# Designing a minibinder against diadenosine hexaphosphate hydrolase

Target, a bacterial diadenosine hexaphosphate hydrolase: MATPDFLRAVRESAGHQLLFLPGVTAIVFDDEGQVLLGRRSDTGLWAVIGGIPEPGEQPAVCAVREVYEETAVRCVVERVVLVEARPPIQYPNGDKCQFMDITMRCRAVGGEARVNDDESLEVGWFALDALPELEEFGLFRIKQASSEAPTWFAPGE

Starting minibinder, 90 residues: SKLSEEEKQKKIDEREEKIINYLKEKYGDDYENSKSYQIFMNAVYPVFVYIVDDPDDDDVKFILEVAKYLKEKLGSEADFLVKVLLELLN

Modelled complex:
């Protein structure tokens, strides 16, 4: 994902120190139950769609925006399926981040999936029984979104 | 869009207010628990923020696709939400 302008400005003062940020994940299903994935240019790996909300941006607005910006797919949000603070990440440039992940189940209503930004190598629809290799947390969020289980909350431990 | 951020927020707030007032009148003090309110906040409000004015051809398609989604989910209860949503086309 491209670094938002507000975060770039924060980094000018904060350097590489750990920042705790909201992260919005969109699990987008089509009418056939396939899930939308993007192959990230920075890792070469398939992942669910997501990004950092802008200041003041609600999670549903962020989900719709990020899905379109990355994939050209138009979607609506149906519900929150997960909220969880994730372990810290250190990027290759030394930046440290930790995300409060907010995962939304979404439904595609239009557009044709394609690479629509500079940060994706590929975009595609995948049947749930034919997913590409995904990180464990990515798979967990897809499974959570495909079920009718209540919104997942990580245990307080 | 040639609107300032303040002008954009004003348009968003006006559209939201129309829908909130309608929902309060229809459902009373519990309007936030209604299915219509939940679908408004999840599916419609993001469109208001994303498409403030001057929709291009792809935006028009999206507005119409969301309108179709609203009718599928709410039937005739969607009529006012669809009306306000379609005002984006003006």
């Amino acid at each position: 994902m491209a670094t938002p302008d507000f975060l770039r400005a924060v980094r000018e003062s904060a350097g590489h120190q750990l920042l705790f940020l909201p992260g919005v994940t969109a699990i987008v299903f089509d009418d056939e139950g396939q899930v939308l994935l993007g192959r990230r240019s920075d890792t070469g790996l398939w992942a669910v769609i997501g990004g950092i909300p802008e200041p003041g941006e609600q999670p549903a607005v962020c989900a719709v925006r990020e899905v379109y910006e990355e994939t050209a797919v138009r979607c609506v949000v149906e519900r929150v399926v997960l909220v969880e603070a994730r372990p810290p990440i250190q990027y290759p440039n030394g930046d440290k981040c930790q995300f409060m992940d907010i995962t939304m189940r979404c439904r595609a209503v239009g557009g044709e999936a394609r690479v629509n930004d500079d940060e994706s190598l590929e975009v595609g629809w995948f049947a749930l029984d034919a997913l590409p290799e995904l990180e464990e947390f990515g798979l967990f969020r897809i499974k959570q979104a495909s079920s009718e289980a209540p919104t997942w909350f990580a245990p307080g431990e | 869009s040639k609107l300032s951020e303040e002008e954009k927020q004003k348009k968003i707030d006006e559209r939201e207010e129309k829908i909130i007032n309608y929902l309060k009148e229809k459902y009373g003090d519990d309007y936030e628990n209604s299915k219509s309110y939940q679908i408004f906040m999840n599916a419609v409000y993001p469109v208001f923020v994303y498409i403030v004015d001057d929709p291009d051809d792809d935006d028009v398609k999206f507005i119409l696709e969301v309108a179709k989604y609203l009718k599928e989910k709410l039937g005739s209860e969607a009529d006012f939400l669809v009306k306000v949503l379609l005002e984006l086309l003006n």

## The site

The site combined a target helix, carrying A60, V61, V64 and Y68, with strands carrying R74 through R79, R107, V109 and G110. The strands offered nonpolar side chains at V76, V77 and V109, alongside charged ones at R74, E78 and R107.

In the starting design, binder helix 2 laid P46, V49 and Y50 along the target helix, while its N42 and A43 met the strand around target V76 to E78. From binder helix 3, F62, E65 and Y69 gathered around target V109, and D59 formed a salt bridge with target R74.

All structures and binding effects described here were computed, not measured.

## Helices 2 and 3 across the site

Round 1 made the swaps I39L/E65N, which per the model probably boosted affinity over the starting design. Binder E65 had rested against target V109 and G110. The shorter, neutral N65 stayed against V109 and added a hydrogen bond to its backbone, a role that suits an amide. Binder position 39, in helix 2, had no lasting target contact with either side chain, although nearby N42 gained a main-chain hydrogen bond to the backbone of target V77. The round could not apportion credit between the swaps, and both were kept.

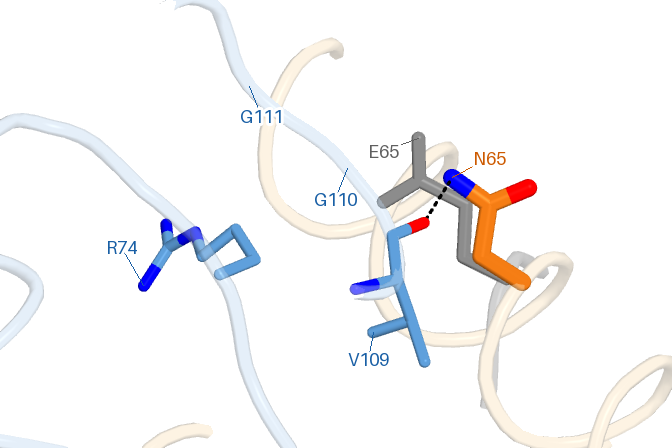
E65N near target R74, V109, G110 and G111, with the old side chain in gray, the new one in orange and target residues in blue. Throughout, dashed lines are the polar contacts of just the one model drawn; the description keeps to bonds found in a majority of the models.

Round 2 tried F62Y in helix 3, and predicted affinity increased relative to the best design so far. Tyrosine preserved the ring's contacts with target R74 and V109 and added a hydrogen bond to the backbone of target C75. Since the two side chains differ only by a hydroxyl, the likely explanation was a polar bond gained without sacrificing packing. Y62 was carried forward.

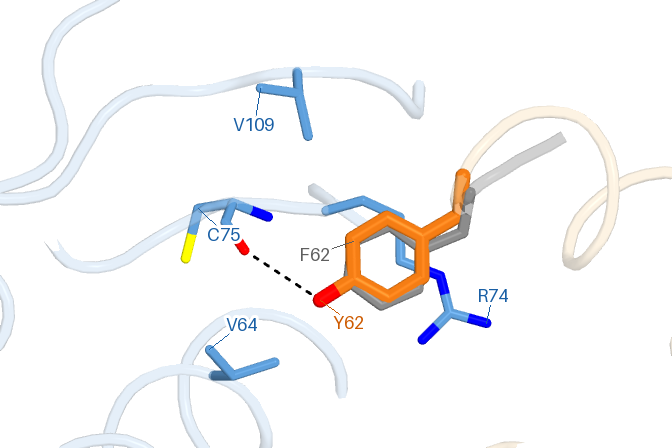
F62Y with target V64, R74, C75 and V109.

In round 3, the Y50N variant ranked higher for predicted binding than the best design so far. Binder Y50, in helix 2, had hydrogen-bonded to target E57 and lain against target V61 and R65, whereas N50 only grazed target V64. Those losses did not explain an improvement. Binder D58 did gain a salt bridge with target R74, so removing the bulky ring may have let the binder settle better elsewhere. N50 was kept.

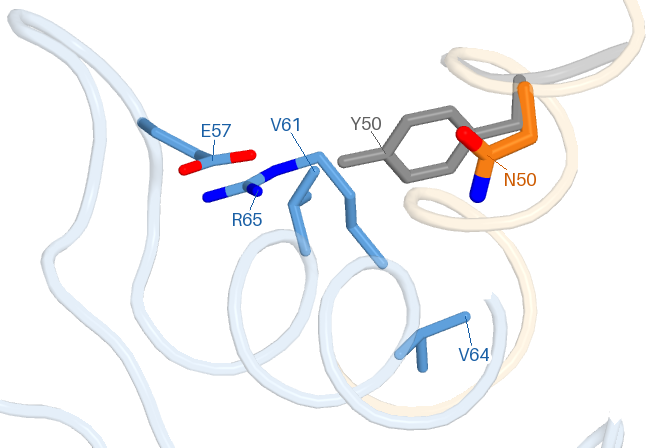
Y50N with target E57, V61, V64 and R65.

## Helix 4

Round 4 introduced L88Q, for which the model expected essentially unaltered binding. Neither leucine nor the more polar glutamine made sustained contact with the target from this helix 4 position, which probably explained the indifference. The swap was not adopted.

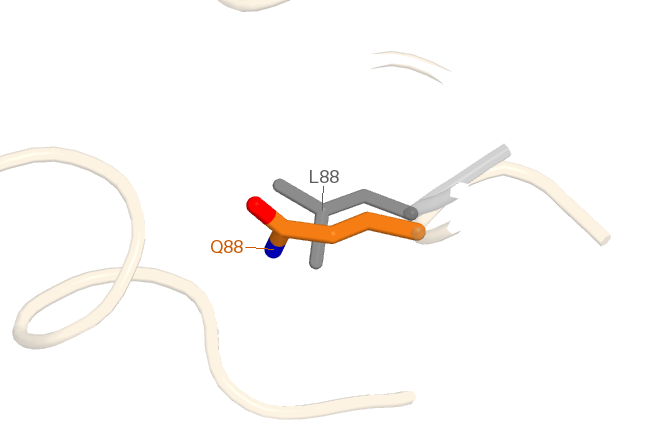
L88Q, with no target residue near enough to be drawn.

## Facing the strand from R74 to R79

Round 5 tested V66L in helix 3, which per the model probably lowered affinity sharply against the best design so far. Binder V66 had sat against target V76, but leucine, though larger, hardly reached it. The backbone hydrogen bond between binder N42 and target V77 disappeared, as did the salt bridge between binder D58 and target R74. Both side chains are hydrophobic, so shape was the likely problem: leucine branches farther from the backbone and may have disturbed the seating of the helix. V66 stayed.

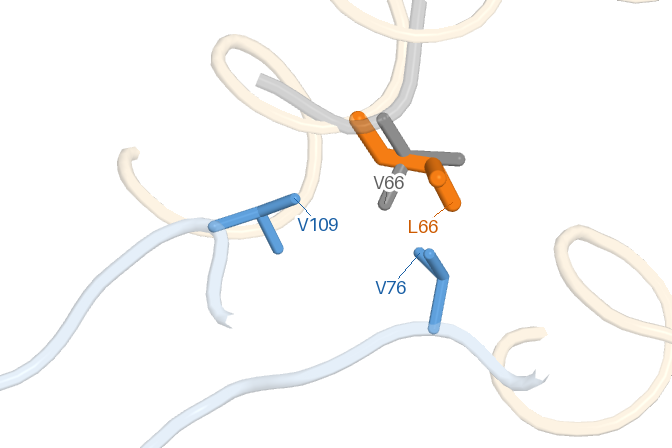
V66L with target V76 and V109.

Following N42F in round 6, computed affinity held at about the level of the best design so far. Binder N42 had touched target V77 and hydrogen-bonded to the backbone of target E78. Phenylalanine gave up that bond but spread across target A60, V77, E78, R79 and M104, and the main-chain bond to V77 survived. Binder Y69 also came to rest against E78. The wider packing may simply have offset the lost polar bond, and N42 was retained.

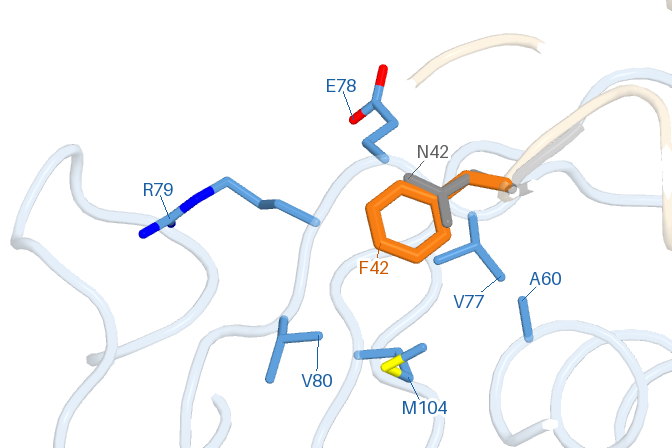
N42F with target A60, V77, E78, R79, V80 and M104.

Benchmarked against the best design so far, the Y69I variant of round 7 ranked far lower for predicted binding. Binder Y69, in helix 3, had lain against target V76 and R107 while hydrogen-bonding to target E78. Isoleucine still met V76 and R107 and also reached target V109, but its side chain could not form a hydrogen bond. Binder D58 lost its salt bridge to target R74, and binder V66 lost contact with V76. Nonpolar contact alone apparently could not replace the tyrosine's ring and hydroxyl, so the swap was dropped.

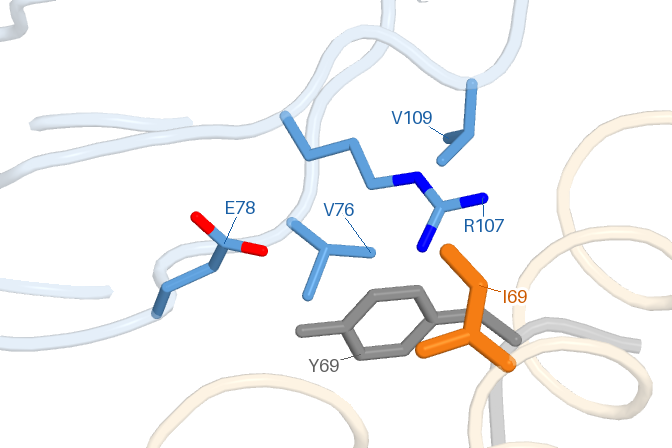
Y69I with target V76, E78, R107 and V109.

Given N42S/Y62W in round 8, the model expected greatly diminished binding. Binder S42 only brushed target V76, without the bonds N42 had made to the backbones of target V77 and E78. Binder W62 met target R74, V109 and G110 but lacked the tyrosine's bond to target C75.

The whole binder shifted. Its Y45 and P46 lost contact with target V61, and P46 also with target A60, while its V66 and Y69 moved onto V109 and its K68 formed a salt bridge with target D31. The shorter serine, the larger indole or both could have caused the move. Neither swap was kept.

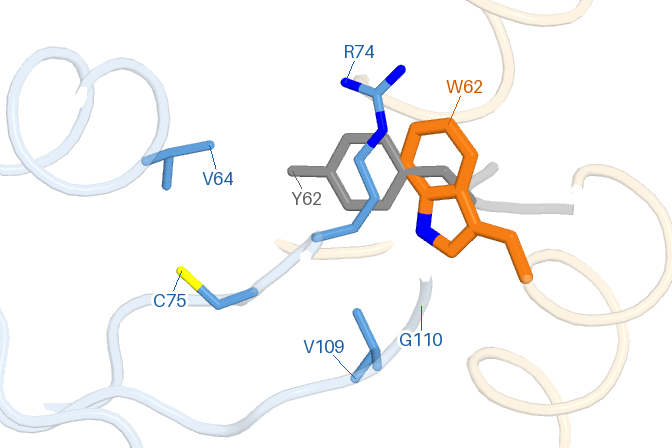
Y62W with target V64, R74, C75, V109 and G110.

## Around target V61, V76 and V109

Round 9 combined V49E/N65E, which per the model probably lowered affinity relative to the best design so far. Binder E49 still touched target V61, as valine had, but brought a charge to a nonpolar contact. Binder E65 stayed against target V109 without the asparagine's backbone hydrogen bond. Elsewhere, binder D58 gained a hydrogen bond to target Y68, and binder V66 parted from target V76. The cost of stripping water from a carboxylate beside V61 was a plausible cause, though this round alone could not separate the swaps. Both were discarded.

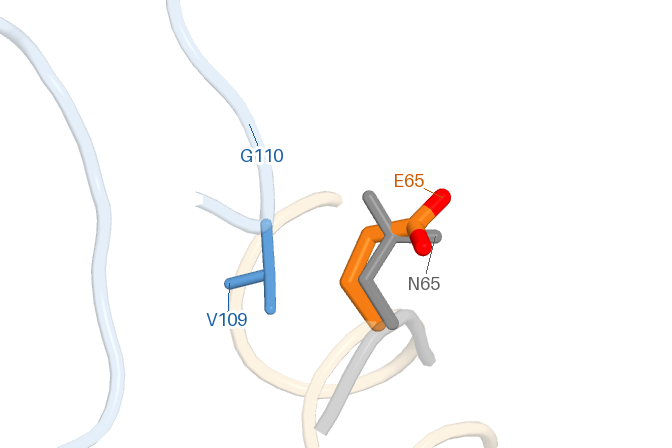
N65E with target V109 and G110.

Round 10 made the swap Y62E, and predicted affinity decreased steeply from that of the best design so far. The model could no longer place the binder reliably, so there were no new contacts to interpret. Glutamate might in principle have paired with target R74, but it removed the ring that had covered R74 and target V109, along with the hydroxyl that had reached target C75. A complementary charge appeared to be no substitute, and Y62 stayed.

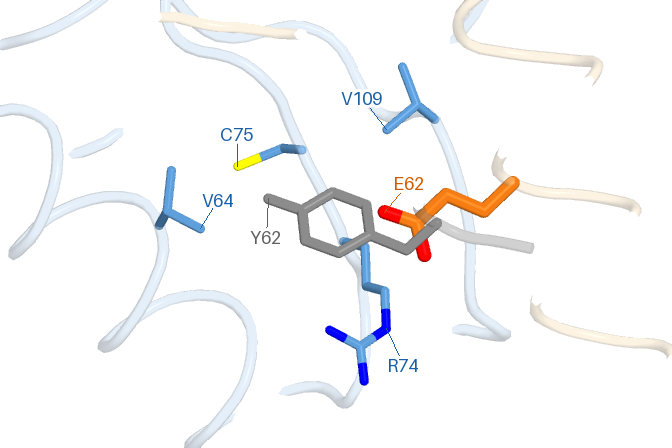
Y62E with target V64, R74, C75 and V109.

In round 11, the V66N variant ranked far below the best design so far for modelled binding. Here too, no trustworthy bound arrangement emerged. Asparagine is close to valine in size, but its amide needs hydrogen-bond partners that the side chain of target V76 cannot supply. Together with V66L, this suggested that the position needed both a compact shape and a nonpolar surface. V66 was retained.

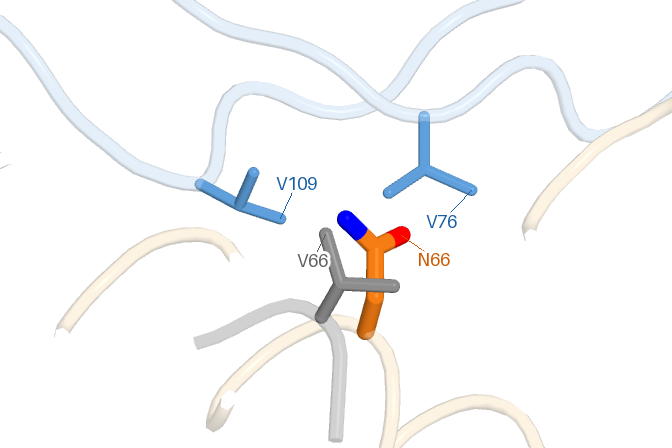
V66N with target V76 and V109.

Round 12 paired Y45A/D59L, for which the model expected much weaker binding. In helix 2, binder Y45 had leaned on target V61, which alanine scarcely reached. In helix 3, binder D59 had formed a salt bridge with target R74, whereas leucine found no consistent partner. Binder N42 also lost both its packing and its main-chain hydrogen bond with target V77. With a nonpolar contact and a charge pair removed together, the loss could not be assigned to either swap, and neither was kept.

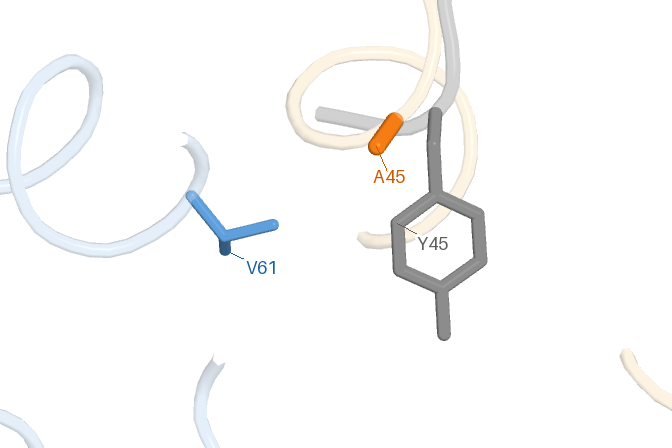
Y45A with target V61.

Round 13 tried Y45K, which per the model probably left affinity about level with the best design so far. Lysine maintained the contact with target V61 and also touched target Q58. Its long hydrocarbon stem may have stood in for the ring, suggesting that binder position 45 did not need to be aromatic. With no clear gain, Y45 stayed.

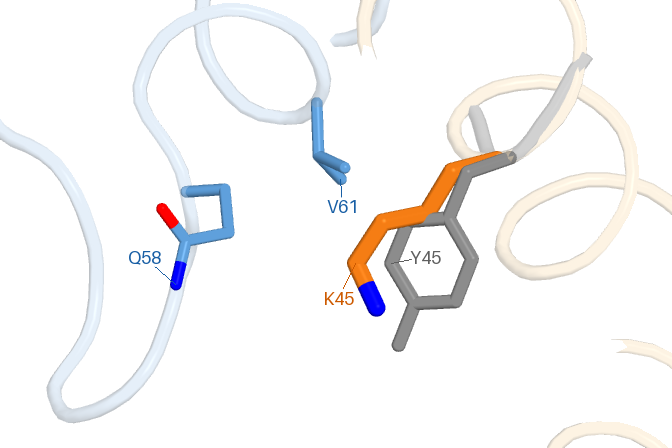
Y45K with target Q58 and V61.

## Helix 3 beside target R74, R107 and V109

Following E72L in round 14, computed affinity decreased relative to the best design so far. Binder E72 had formed a salt bridge with target R107, and uncharged leucine made no persistent contact in its place. Binder Y62 also lost its hydrogen bond to target C75, and binder V66 its contact with target V76. The charge pair may therefore have helped hold the rest of helix 3 in position. The swap was rejected.

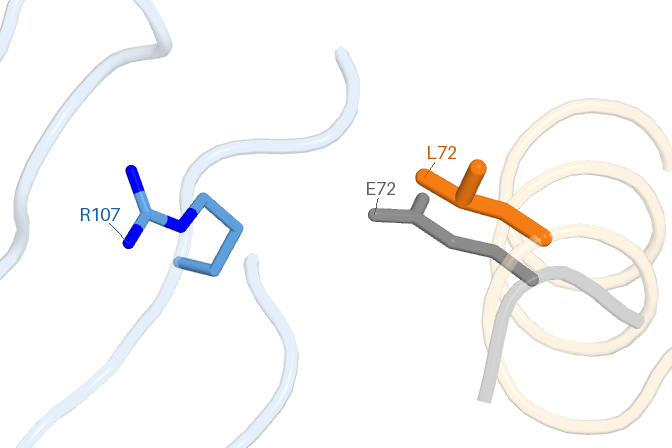
E72L with target R107.

Set against the best design so far, the D59I variant of round 15 ranked lower for predicted binding. The aspartate's salt bridge with target R74 gave way to a glancing contact from isoleucine. This single swap pointed to the value of a negative charge at binder position 59, even with D58 next door. It also fitted the result for Y45A/D59L, without establishing how much of that larger loss came from the leucine. D59 was kept.

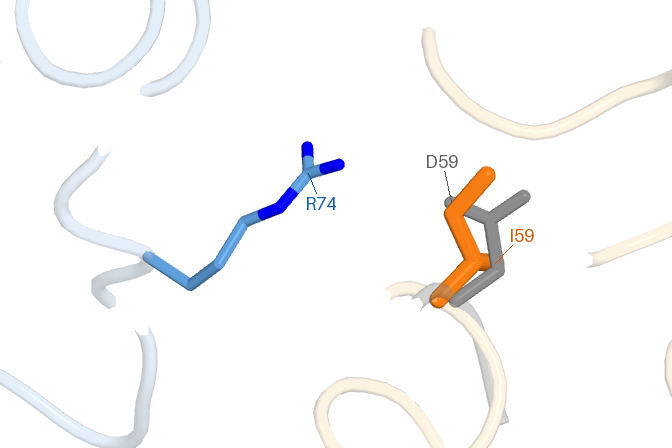
D59I with target R74.

Round 16 made the swap N65E alone, and the model expected binding about equal to that of the best design so far. Glutamate remained against target V109 but lost the hydrogen bond to its backbone, so that bond seemed dispensable in this setting. This implicated V49E, alone or in combination, in the round 9 decline. It also left the round 1 gain unresolved: I39L may have contributed, or N65 may have mattered more before the later swaps. N65 stayed.

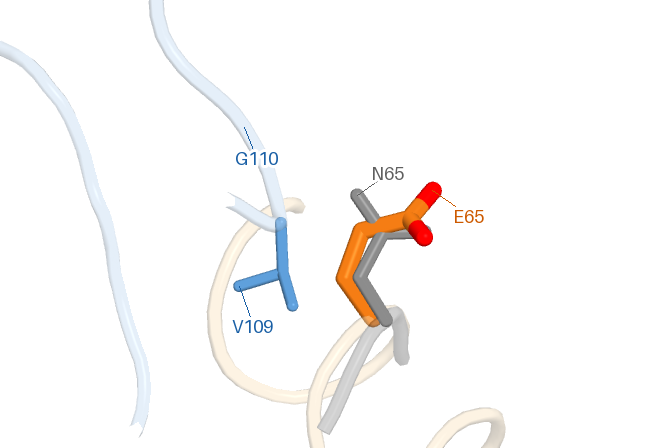
N65E with target V109 and G110.

## The whole interface

The best design overall was the one reached in round 3, carrying I39L/Y50N/F62Y/E65N. It ranked far above the starting design for predicted binding, and its interface was modelled with confidence.

Final sequence: SKLSEEEKQKKIDEREEKIINYLKEKYGDDYENSKSYQLFMNAVYPVFVNIVDDPDDDDVKYILNVAKYLKEKLGSEADFLVKVLLELLN

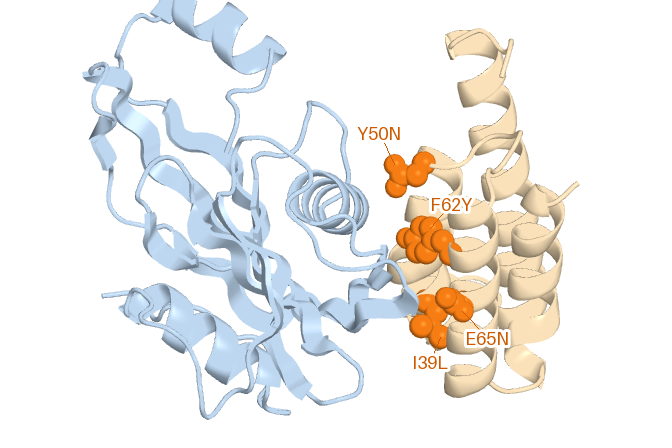
The final complex, with the target in pale blue, the binder in pale orange and the side chains changed by I39L/Y50N/F62Y/E65N as orange spheres.

## What the target wants from a binder

The predictions favored a helix 3 closely fitted to the target's strands, with Y62, V66 and Y69 at its core. The tyrosines combined packing with hydrogen bonds, to the target's C75 backbone and to its E78 respectively, while the compact valine met target V76. Y62E, V66L, V66N and Y69I each carried a large predicted penalty. On either side of this core, the model preferred acidic residues to hydrophobic ones, with binder D59 facing target R74 and binder E72 facing target R107. Binder position 65 accepted asparagine or glutamate.

Helix 2 allowed some variety. Position 42 took asparagine or phenylalanine, both of which preserved the main-chain bond to target V77, and position 45 took tyrosine or lysine, both long enough to reach target V61. The predictions favored asparagine over tyrosine at 50 and, less directly, valine over glutamate at 49. They strongly disfavored the pairs N42S/Y62W and Y45A/D59L. Overall, they favored keeping the core well seated and the flanking charges paired over simply touching more of the target.